# A helical minibinder against proteasome subunit alpha 2

This site on proteasome subunit alpha 2 poses a problem of mixed chemistry. Its largely helical surface places nonpolar side chains among arginines, tyrosines and a histidine, so a binder must cover the greasy patches without stranding polar groups away from water. The structures and outcomes described here are computed predictions, and none has been verified by measurement.

Target sequence: MTMPYYASAEQIMRDRSELARKGIARGRSVVVLTYRDGVLFVAENPSRALHKVSELYDRLGFAAVGKYNEFENLRRAGIVHADMRGYSYDRRDVTGRSLANAYAQTLGTIFTEQPKPYEVEICVAEIGRFGSSTPAQLYRITYDGSIADEQEFVVMGGTTEPIVTAMRESYQRDLDLESAVRLAVGALQKGGPAPAGTTEAEPRTLDVSALEVAVLDSNRPRRAFKRIAGSSLEEMLPTPAATEDAPPANGDAPS

Starting binder: MDDEDEELLEKFIVALMQLMIFIDNSEDLSDEEKDRLWAEIKESMKEFIDEVKKRREEREAEEEN

A model of the two together, with the target as the first chain:
Amino acid sequence: MTMPYYASAEQIMRDRSELARKGIARGRSVVVLTYRDGVLFVAENPSRALHKVSELYDRLGFAAVGKYNEFENLRRAGIVHADMRGYSYDRRDVTGRSLANAYAQTLGTIFTEQPKPYEVEICVAEIGRFGSSTPAQLYRITYDGSIADEQEFVVMGGTTEPIVTAMRESYQRDLDLESAVRLAVGALQKGGPAPAGTTEAEPRTLDVSALEVAVLDSNRPRRAFKRIAGSSLEEMLPTPAATEDAPPANGDAPS
Amino acid sequence: MDDEDEELLEKFIVALMQLMIFIDNSEDLSDEEKDRLWAEIKESMKEFIDEVKKRREEREAEEEN
Repeated sequence: MTMPYYASAEQIMRDRSELARKGIARGRSVVVLTYRDGVLFVAENPSRALHKVSELYDRLGFAAVGKYNEFENLRRAGIVHADMRGYSYDRRDVTGRSLANAYAQTLGTIFTEQPKPYEVEICVAEIGRFGSSTPAQLYRITYDGSIADEQEFVVMGGTTEPIVTAMRESYQRDLDLESAVRLAVGALQKGGPAPAGTTEAEPRTLDVSALEVAVLDSNRPRRAFKRIAGSSLEEMLPTPAATEDAPPANGDAPS
Repeated sequence: MDDEDEELLEKFIVALMQLMIFIDNSEDLSDEEKDRLWAEIKESMKEFIDEVKKRREEREAEEEN
């Protein structure tokens, strides 16, 4: 019995890429964008327990799509990496580039040497130190270890093309938080599944229960990461009916 | 730290990330065993970092003389 003799390295890598892309495409999407006061993360995620967006360090955030157990492994390892770098460098800050490089090397090694690749794509986001004018940075790391520096926004997971199109059409620099949230949610709403036999997604609305939202907030002096949930998030979203009939949410509540 | 020390430590910290991922991918280890190994590796790495810092401080003290 002869073994397959002619499987090329290129064919093997193509098959591994296909597996990873399919795993990422089966999941729901995440948008990460820069806005006036830092970085905003908006994920379609109906789970309250299984986060796709997390803090890595004081000024660093993490977003991921794909297989939960695999990107959770990366999240945990990234936190250890950041902590060890912070422990090592008494006079130096942990950087997004360092994290992104470590993730890229790790994902690249998994892609070439493990029995199967990780079916994930991740984003490391970084804002500058408090009081700094250093621009935010977004690093997208794909399943094969490729890094891309993104300045405005990253879209990952699911069917990204309609979401990217919506983001490109409406994205502006220095959006305030509410405008950035509405943009990202509106874009995510365009990425739902298409009915059988069509290429257009049906209209859909994502409410608070379907969203995981967080920021790296440059106005916070040390730990920038903050989740936005509950009534705070609901107030930023458009009402599904007529806005004229809805009472103002913040008219009666203390801030 | 100078660029050479930073590069060496970066390599060790990246290797740590890869080791932890390798442990998590093991089908032979329970979740409890994975957690214990993670804790042991983190502590060992702190000890290594402490040794690197100590040697750097000793070099700097010698250079001042």

The 65-residue binder presents two helices. Helix 1 runs across the target from Y89 to Y118, while helix 2 lies along target R76, V80, M84 and Y87. Each design is made from, and compared with, the best one so far, called the template. All changes are in the binder.

## The S88 and Y89 edge

Design 1 introduces L9V, and its predicted interface is better than that of the template. Early in helix 1, L9 packs against target Y89, whereas the shorter valine only grazes S88. Binder E10 gains a hydrogen bond to target H81, and M17 loses contact with T106. The smaller side chain may let the helix settle differently. L9V is carried forward.

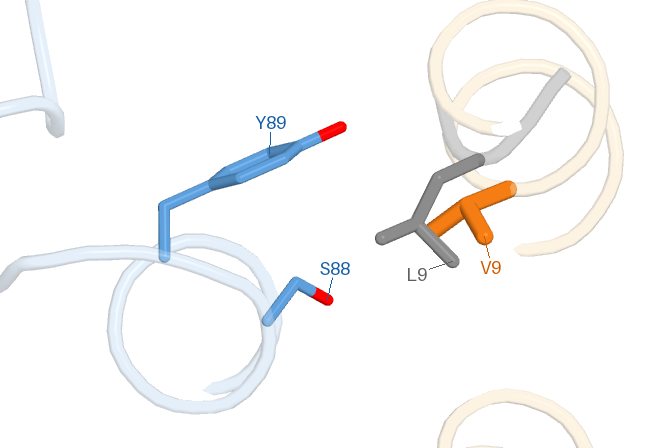
L9V beside target S88 and Y89, with the old side chain in gray, the new one in orange and target residues in blue. The close-ups each come from a single predicted structure, whose polar contacts are dashed; the text follows the consensus of the predictions, so the two can differ.

Carrying F22Y, K46E and I49T, design 2 is predicted to be a weaker binder than the template. Position 22 in helix 1 brushes target Q114 with either ring. In helix 2, K46 lies against target M84 and Y87, but glutamate hardly reaches Y87. T49 keeps the isoleucine's contacts with M84, Y87 and S88 while offering less nonpolar surface. Poorer cover of this flank is a plausible cause, although the changes are not separated.

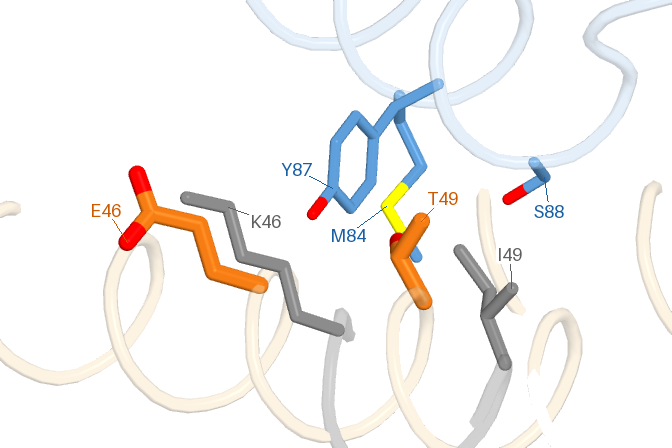
I49T and K46E near target M84, Y87 and S88.

## The helical face around V80

With M20I and D35G in design 3, the binder's hold is expected to loosen greatly. M20 in helix 1 rests on target V80, and isoleucine touches both V80 and A77. Glycine in helix 2 gives up the salt bridge from D35 to target R76, while binder W38 and M45 lose packing on A77 and V80, respectively. The missing charge, glycine's low helix propensity and the branched residue at 20 could each contribute.

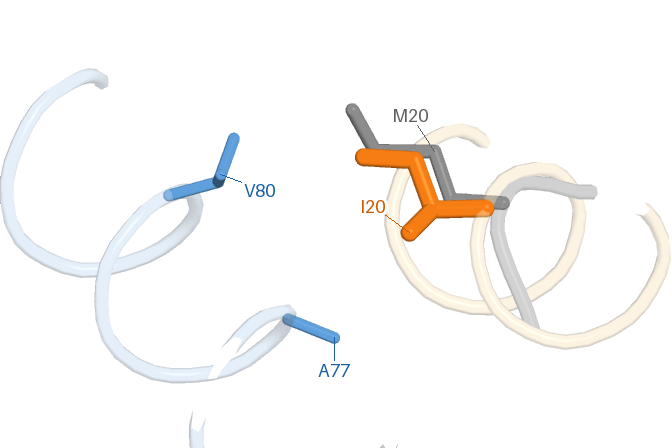
M20I against target A77 and V80.

For design 4, with V14G and M20N, the prediction is weakened binding. V14 in helix 1 packs against target A102 and Q105, and glycine makes no lasting contact. The short, polar N20 only skims A77 and V80. Binder L16 comes into contact with V80 and M84, but this apparently cannot make up for the lost packing.

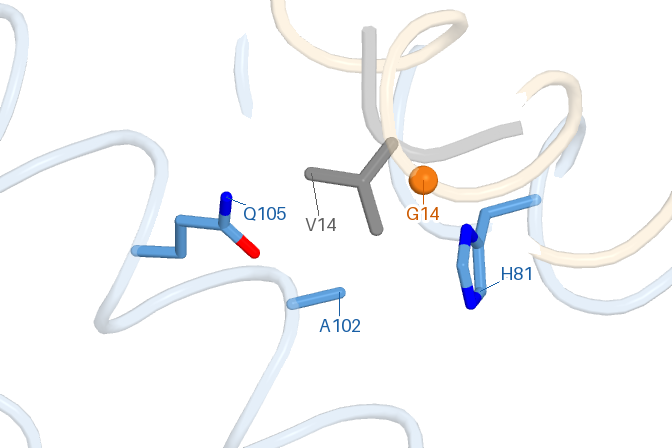
V14G near target H81, A102 and Q105.

Design 5, the M1L, M20I and D24E variant, is modelled to engage the target far less strongly than the template. In the template, the terminal M1 touches target Y89, M20 covers V80, and D24 in helix 1 packs on N73 and pairs with R76. The variant has no reliable pose, so new contacts cannot explain the result. It shares M20I with design 3, which raises suspicion of that change without isolating it.

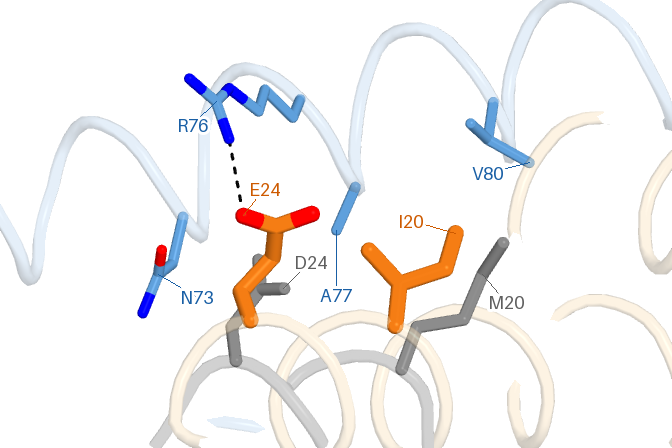
D24E and M20I with target N73, R76, A77 and V80.

V9T and E10R make design 6 a worse binder in the model. Position 9 remains marginal, with threonine just reaching target S88 and Y89. E10 in helix 1 forms a salt bridge with target R85 and a hydrogen bond with H81, and arginine keeps neither, only brushing R85 and Q105. Placing a positive charge beside R85 is the likelier liability.

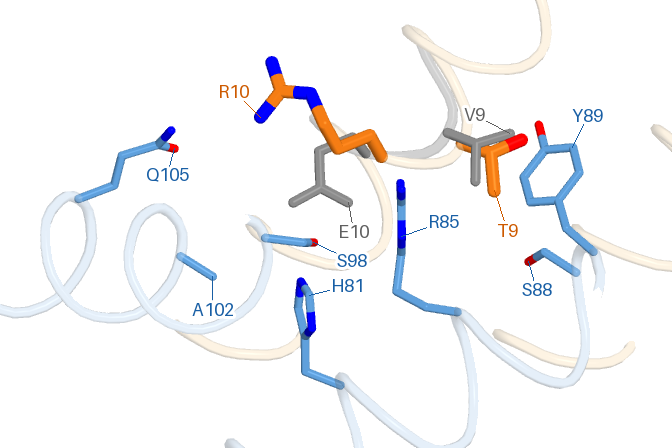
E10R and V9T near target H81, R85, S88 and Y89.

Design 7 makes the single change M20Q, and its computed interface is worse than the template's. Glutamine still reaches target V80 and adds A77, but brings an amide to a nonpolar patch that methionine suits. Binder E6 also loses its salt bridge to R85, E10 its bond to H81, and W38 its packing on R76. Similar length is apparently not enough to replace methionine here.

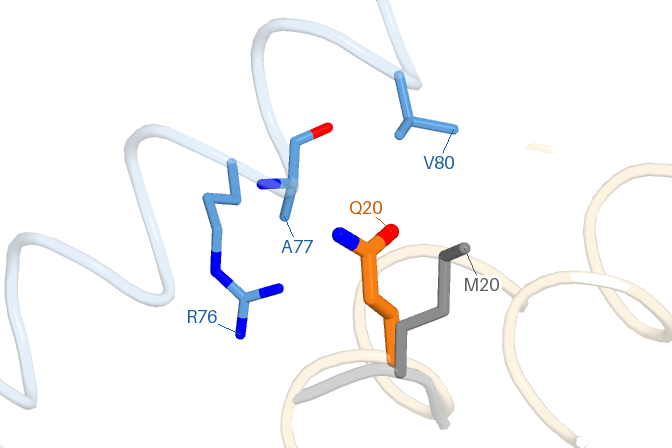
M20Q beside target R76, A77 and V80.

Carrying M17Y and I21G, design 8 is predicted to be a much weaker binder. Both positions lie on the contact face of helix 1, where M17 sits among target A77, H81, A102 and Y103, and I21 covers N73, L74, A77 and Y118. The variant cannot be placed with confidence. Tyrosine may bury an unpaired hydroxyl and glycine may leave a cavity, but neither explanation is tested alone.

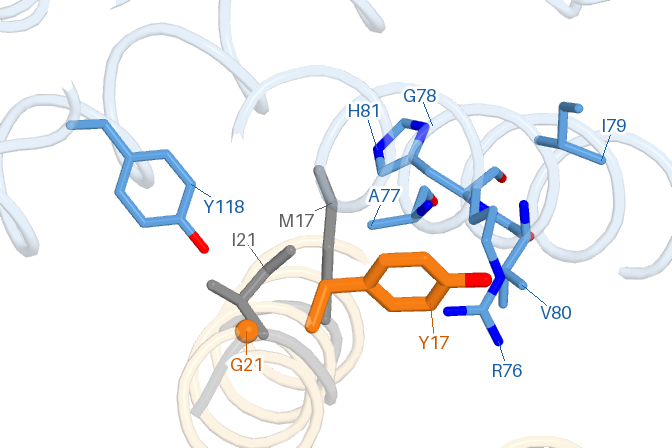
M17Y and I21G, laid onto the template's pose, near target A77, G78, H81 and Y118.

## The polar rim

Given D24Y, N25T and D50Y in design 9, the predicted hold loosens sharply. Y24 hydrogen-bonds to and packs on target R76, replacing the aspartate's salt bridge. At the end of helix 1, N25 bonds to target N73, Q114 and Y118, while threonine keeps only the Y118 bond. In helix 2, Y50 loses the aspartate's hydrogen bond to Y87. Binder E6 and E10 lose polar contacts too, so the cost cannot be pinned on one site.

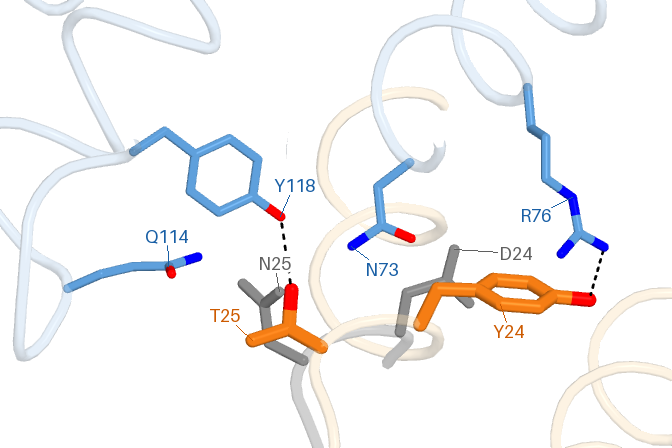
N25T and D24Y among target N73, R76, Q114 and Y118.

For D50W alone, design 10, the model indicates weakened binding. D50 both packs against target Y87 and hydrogen-bonds to it, whereas tryptophan finds no stable contact. A small hydrogen-bond acceptor seems to suit this edge better than a large ring, consistent with the tyrosine in design 9.

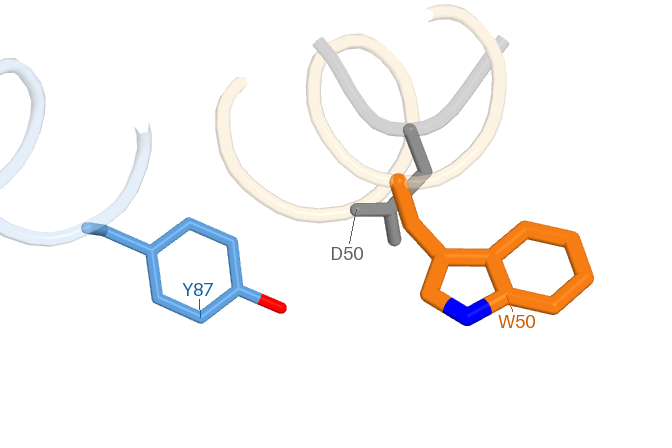
D50W next to target Y87.

Design 11, the E6Y and E10Y variant, is expected to engage the target less strongly than the template. Both glutamates in helix 1 form salt bridges with target R85. Y6 keeps the packing on Y89 and adds a backbone hydrogen bond to it, while Y10 lies against R85 without the bond to H81. As in design 6, the result suggests that R85 is best met by an acid.

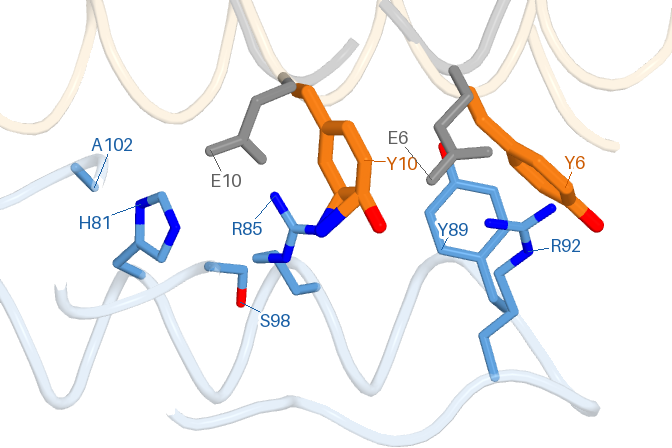
E10Y and E6Y near target H81, R85 and Y89.

## H81 and the groove toward Y118

V14T and N25S make design 12 a better binder in the model. Threonine has nearly the shape of valine, so it keeps the packing on target A102 and Q105 while its hydroxyl adds a hydrogen bond to H81. S25 retains the bond to Y118 but gives up N73 and Q114, and binder E10 gains a bond to S98. The added bonds offer a reasonable explanation, though neither change is tested separately. Both enter the template.

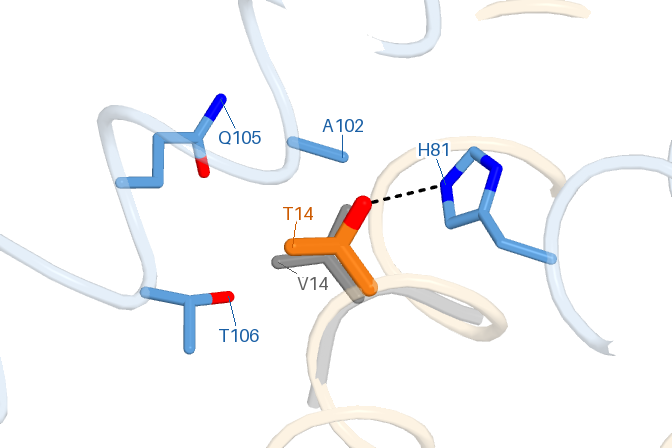
V14T beside target H81, A102, Q105 and T106.

With I13T and M20Q, design 13 has a predicted interface worse than the template's. I13 in helix 1 packs on target H81 and M84, whereas threonine touches H81 and R85 and leaves M84. Q20 again lies on A77 and V80, and binder T14 loses its bond to H81. Both changes put polar groups where nonpolar ones had packed, and M20Q was already unfavorable alone.

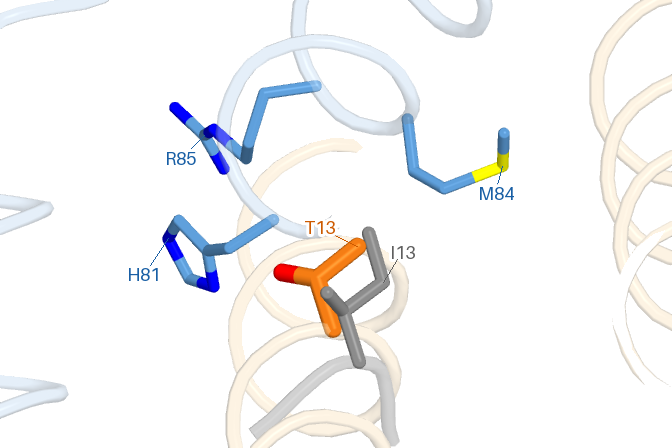
I13T with target H81, M84 and R85.

Carrying I13A and K53S, design 14 is computed to be a far weaker binder. Alanine reaches target H81 but not M84. Late in helix 2, K53 hydrogen-bonds to the backbone of target Y87 and lies against S88, and serine keeps neither contact. The bond from T14 to H81 also disappears. Shortening side chains on both helices probably leaves this region poorly held.

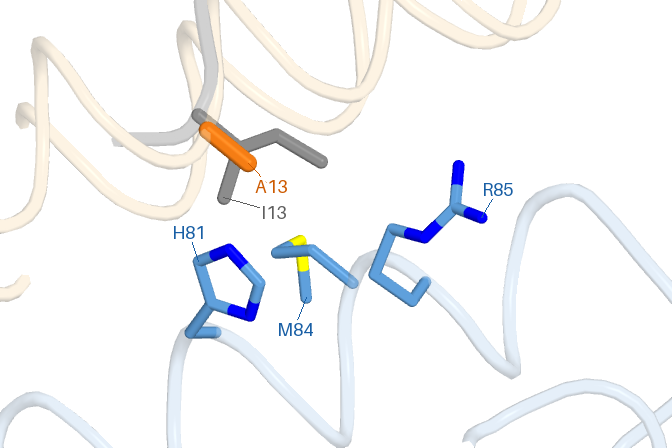
I13A near target H81, M84 and R85.

When I13T is the only change, in design 15, the hold is predicted to loosen. Threonine forms a hydrogen bond to target H81 but loses the isoleucine's packing on H81 and M84. Together with designs 13 and 14, this suggests that position 13 needs nonpolar bulk. Threonine can mimic valine at 14, but it is a smaller replacement for isoleucine.

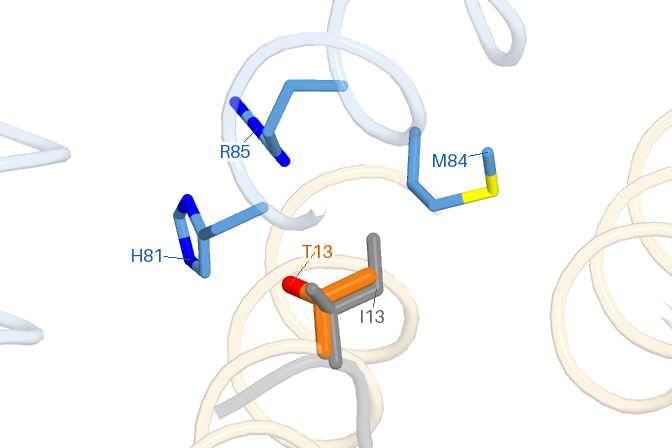
I13T alone, beside target H81, M84 and R85.

For design 16, with T14N and M17F, the prediction is improved binding. Asparagine keeps the hydrogen bond to target H81 but loses the packing on A102 and Q105. Phenylalanine retains the methionine's contacts with A77, H81 and Y103 and adds A102. Further along helix 1, Q18 gains packing on target T109, I21 on T106 and F22 on I110. The helix may be seated more closely, though credit cannot go to either change alone. Both are carried forward.

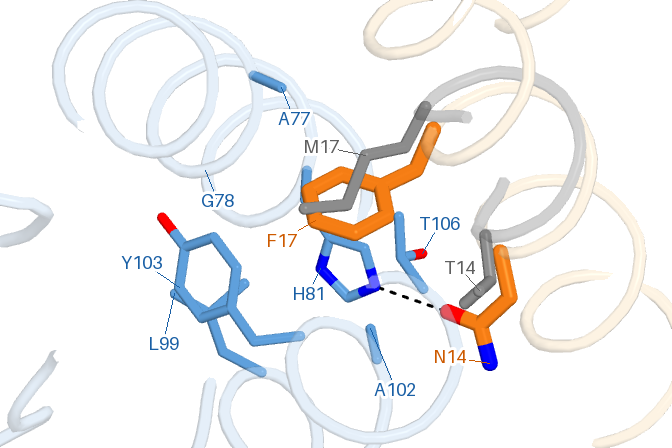
M17F and T14N near target A77, H81, A102 and Y103.

Design 17, the N14T, I21V and D24A variant, is modelled to engage the target more strongly than the template. Restored T14 bonds to target H81 and regains A102. V21 keeps L74, T106 and Y118 while releasing A77. A24 stays against N73 without the salt bridge to R76, so that bridge is dispensable in this setting. Binder F17 now reaches G78, perhaps because smaller neighbors allow a closer approach. All three changes join the template.

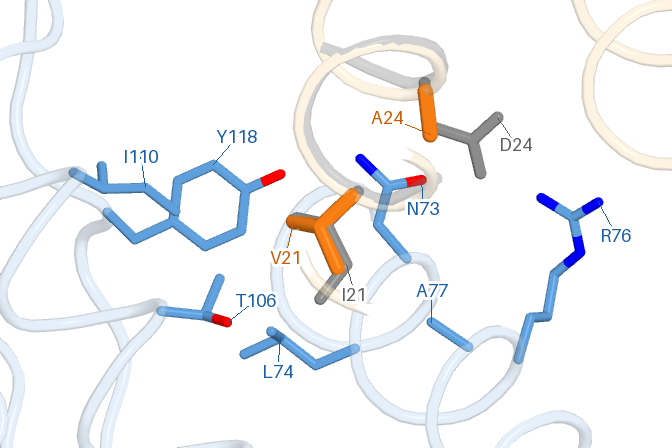
I21V and D24A among target N73, L74, R76, T106 and Y118.

In design 18, F17M is predicted to be a neutral change. Methionine keeps the contacts with target A77, H81, A102 and Y103 but loses G78, and binder Q18 loses T109. The pocket appears to accept either nonpolar side chain, which cautions against crediting the ring alone for design 16. The template keeps F17.

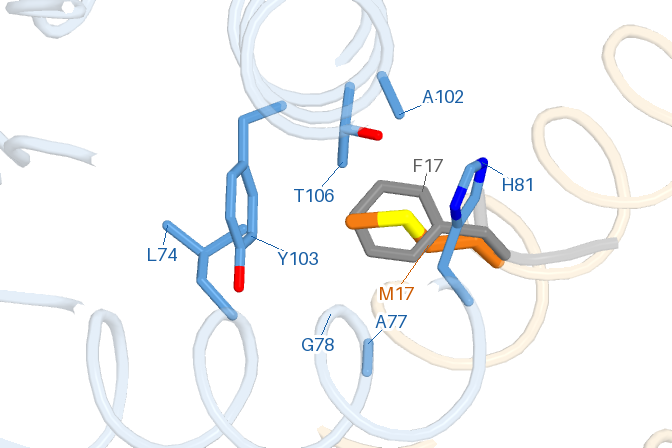
F17M within target A77, G78, H81, A102 and Y103.

## What the site favors

Design 17 is the best overall, with a confidently modelled interface and predicted binding far better than at the start. It carries L9V, V14T, M17F, I21V, D24A and N25S.

Final binder: MDDEDEELVEKFITALFQLMVFIASSEDLSDEEKDRLWAEIKESMKEFIDEVKKRREEREAEEEN

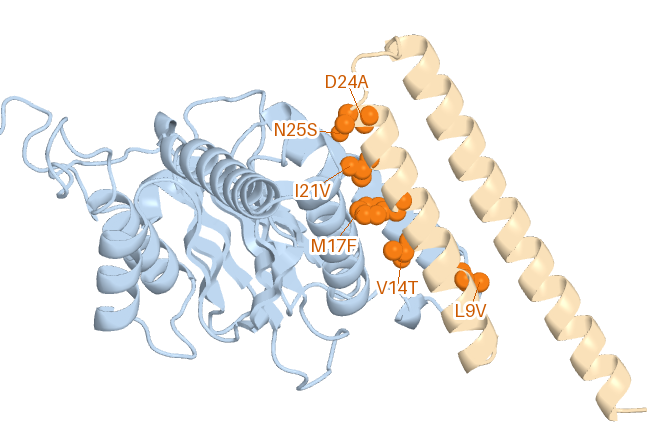
The final complex, with the target in pale blue, the binder in pale orange and side chains that differ from the start as orange spheres.

The predictions favor a nonpolar stripe along helix 1: isoleucine at 13 against target H81 and M84, phenylalanine or methionine at 17 between A77, H81, A102 and Y103, and methionine at 20 over V80. The best design extends this with valine at 21 against L74, T106 and Y118, and has small residues at 9 and 24. On helix 2, W38, K42, M45, K46 and I49 cover the target from R76 to S88.

The favored polar groups have specific partners. Binder E10 pairs with target R85, T14 bonds to H81 while packing on A102, S25 bonds to Y118, and D50 and K53 hold Y87. Binder E6 ends up near the like charge of target D93, a possible weakness.

The single changes argue against threonine at 13, glutamine at 20 and tryptophan at 50. With less certainty, the combined changes argue against glycine in the contacting helices, isoleucine at 20, shortened side chains facing Y87, and loss of the acid that meets R85.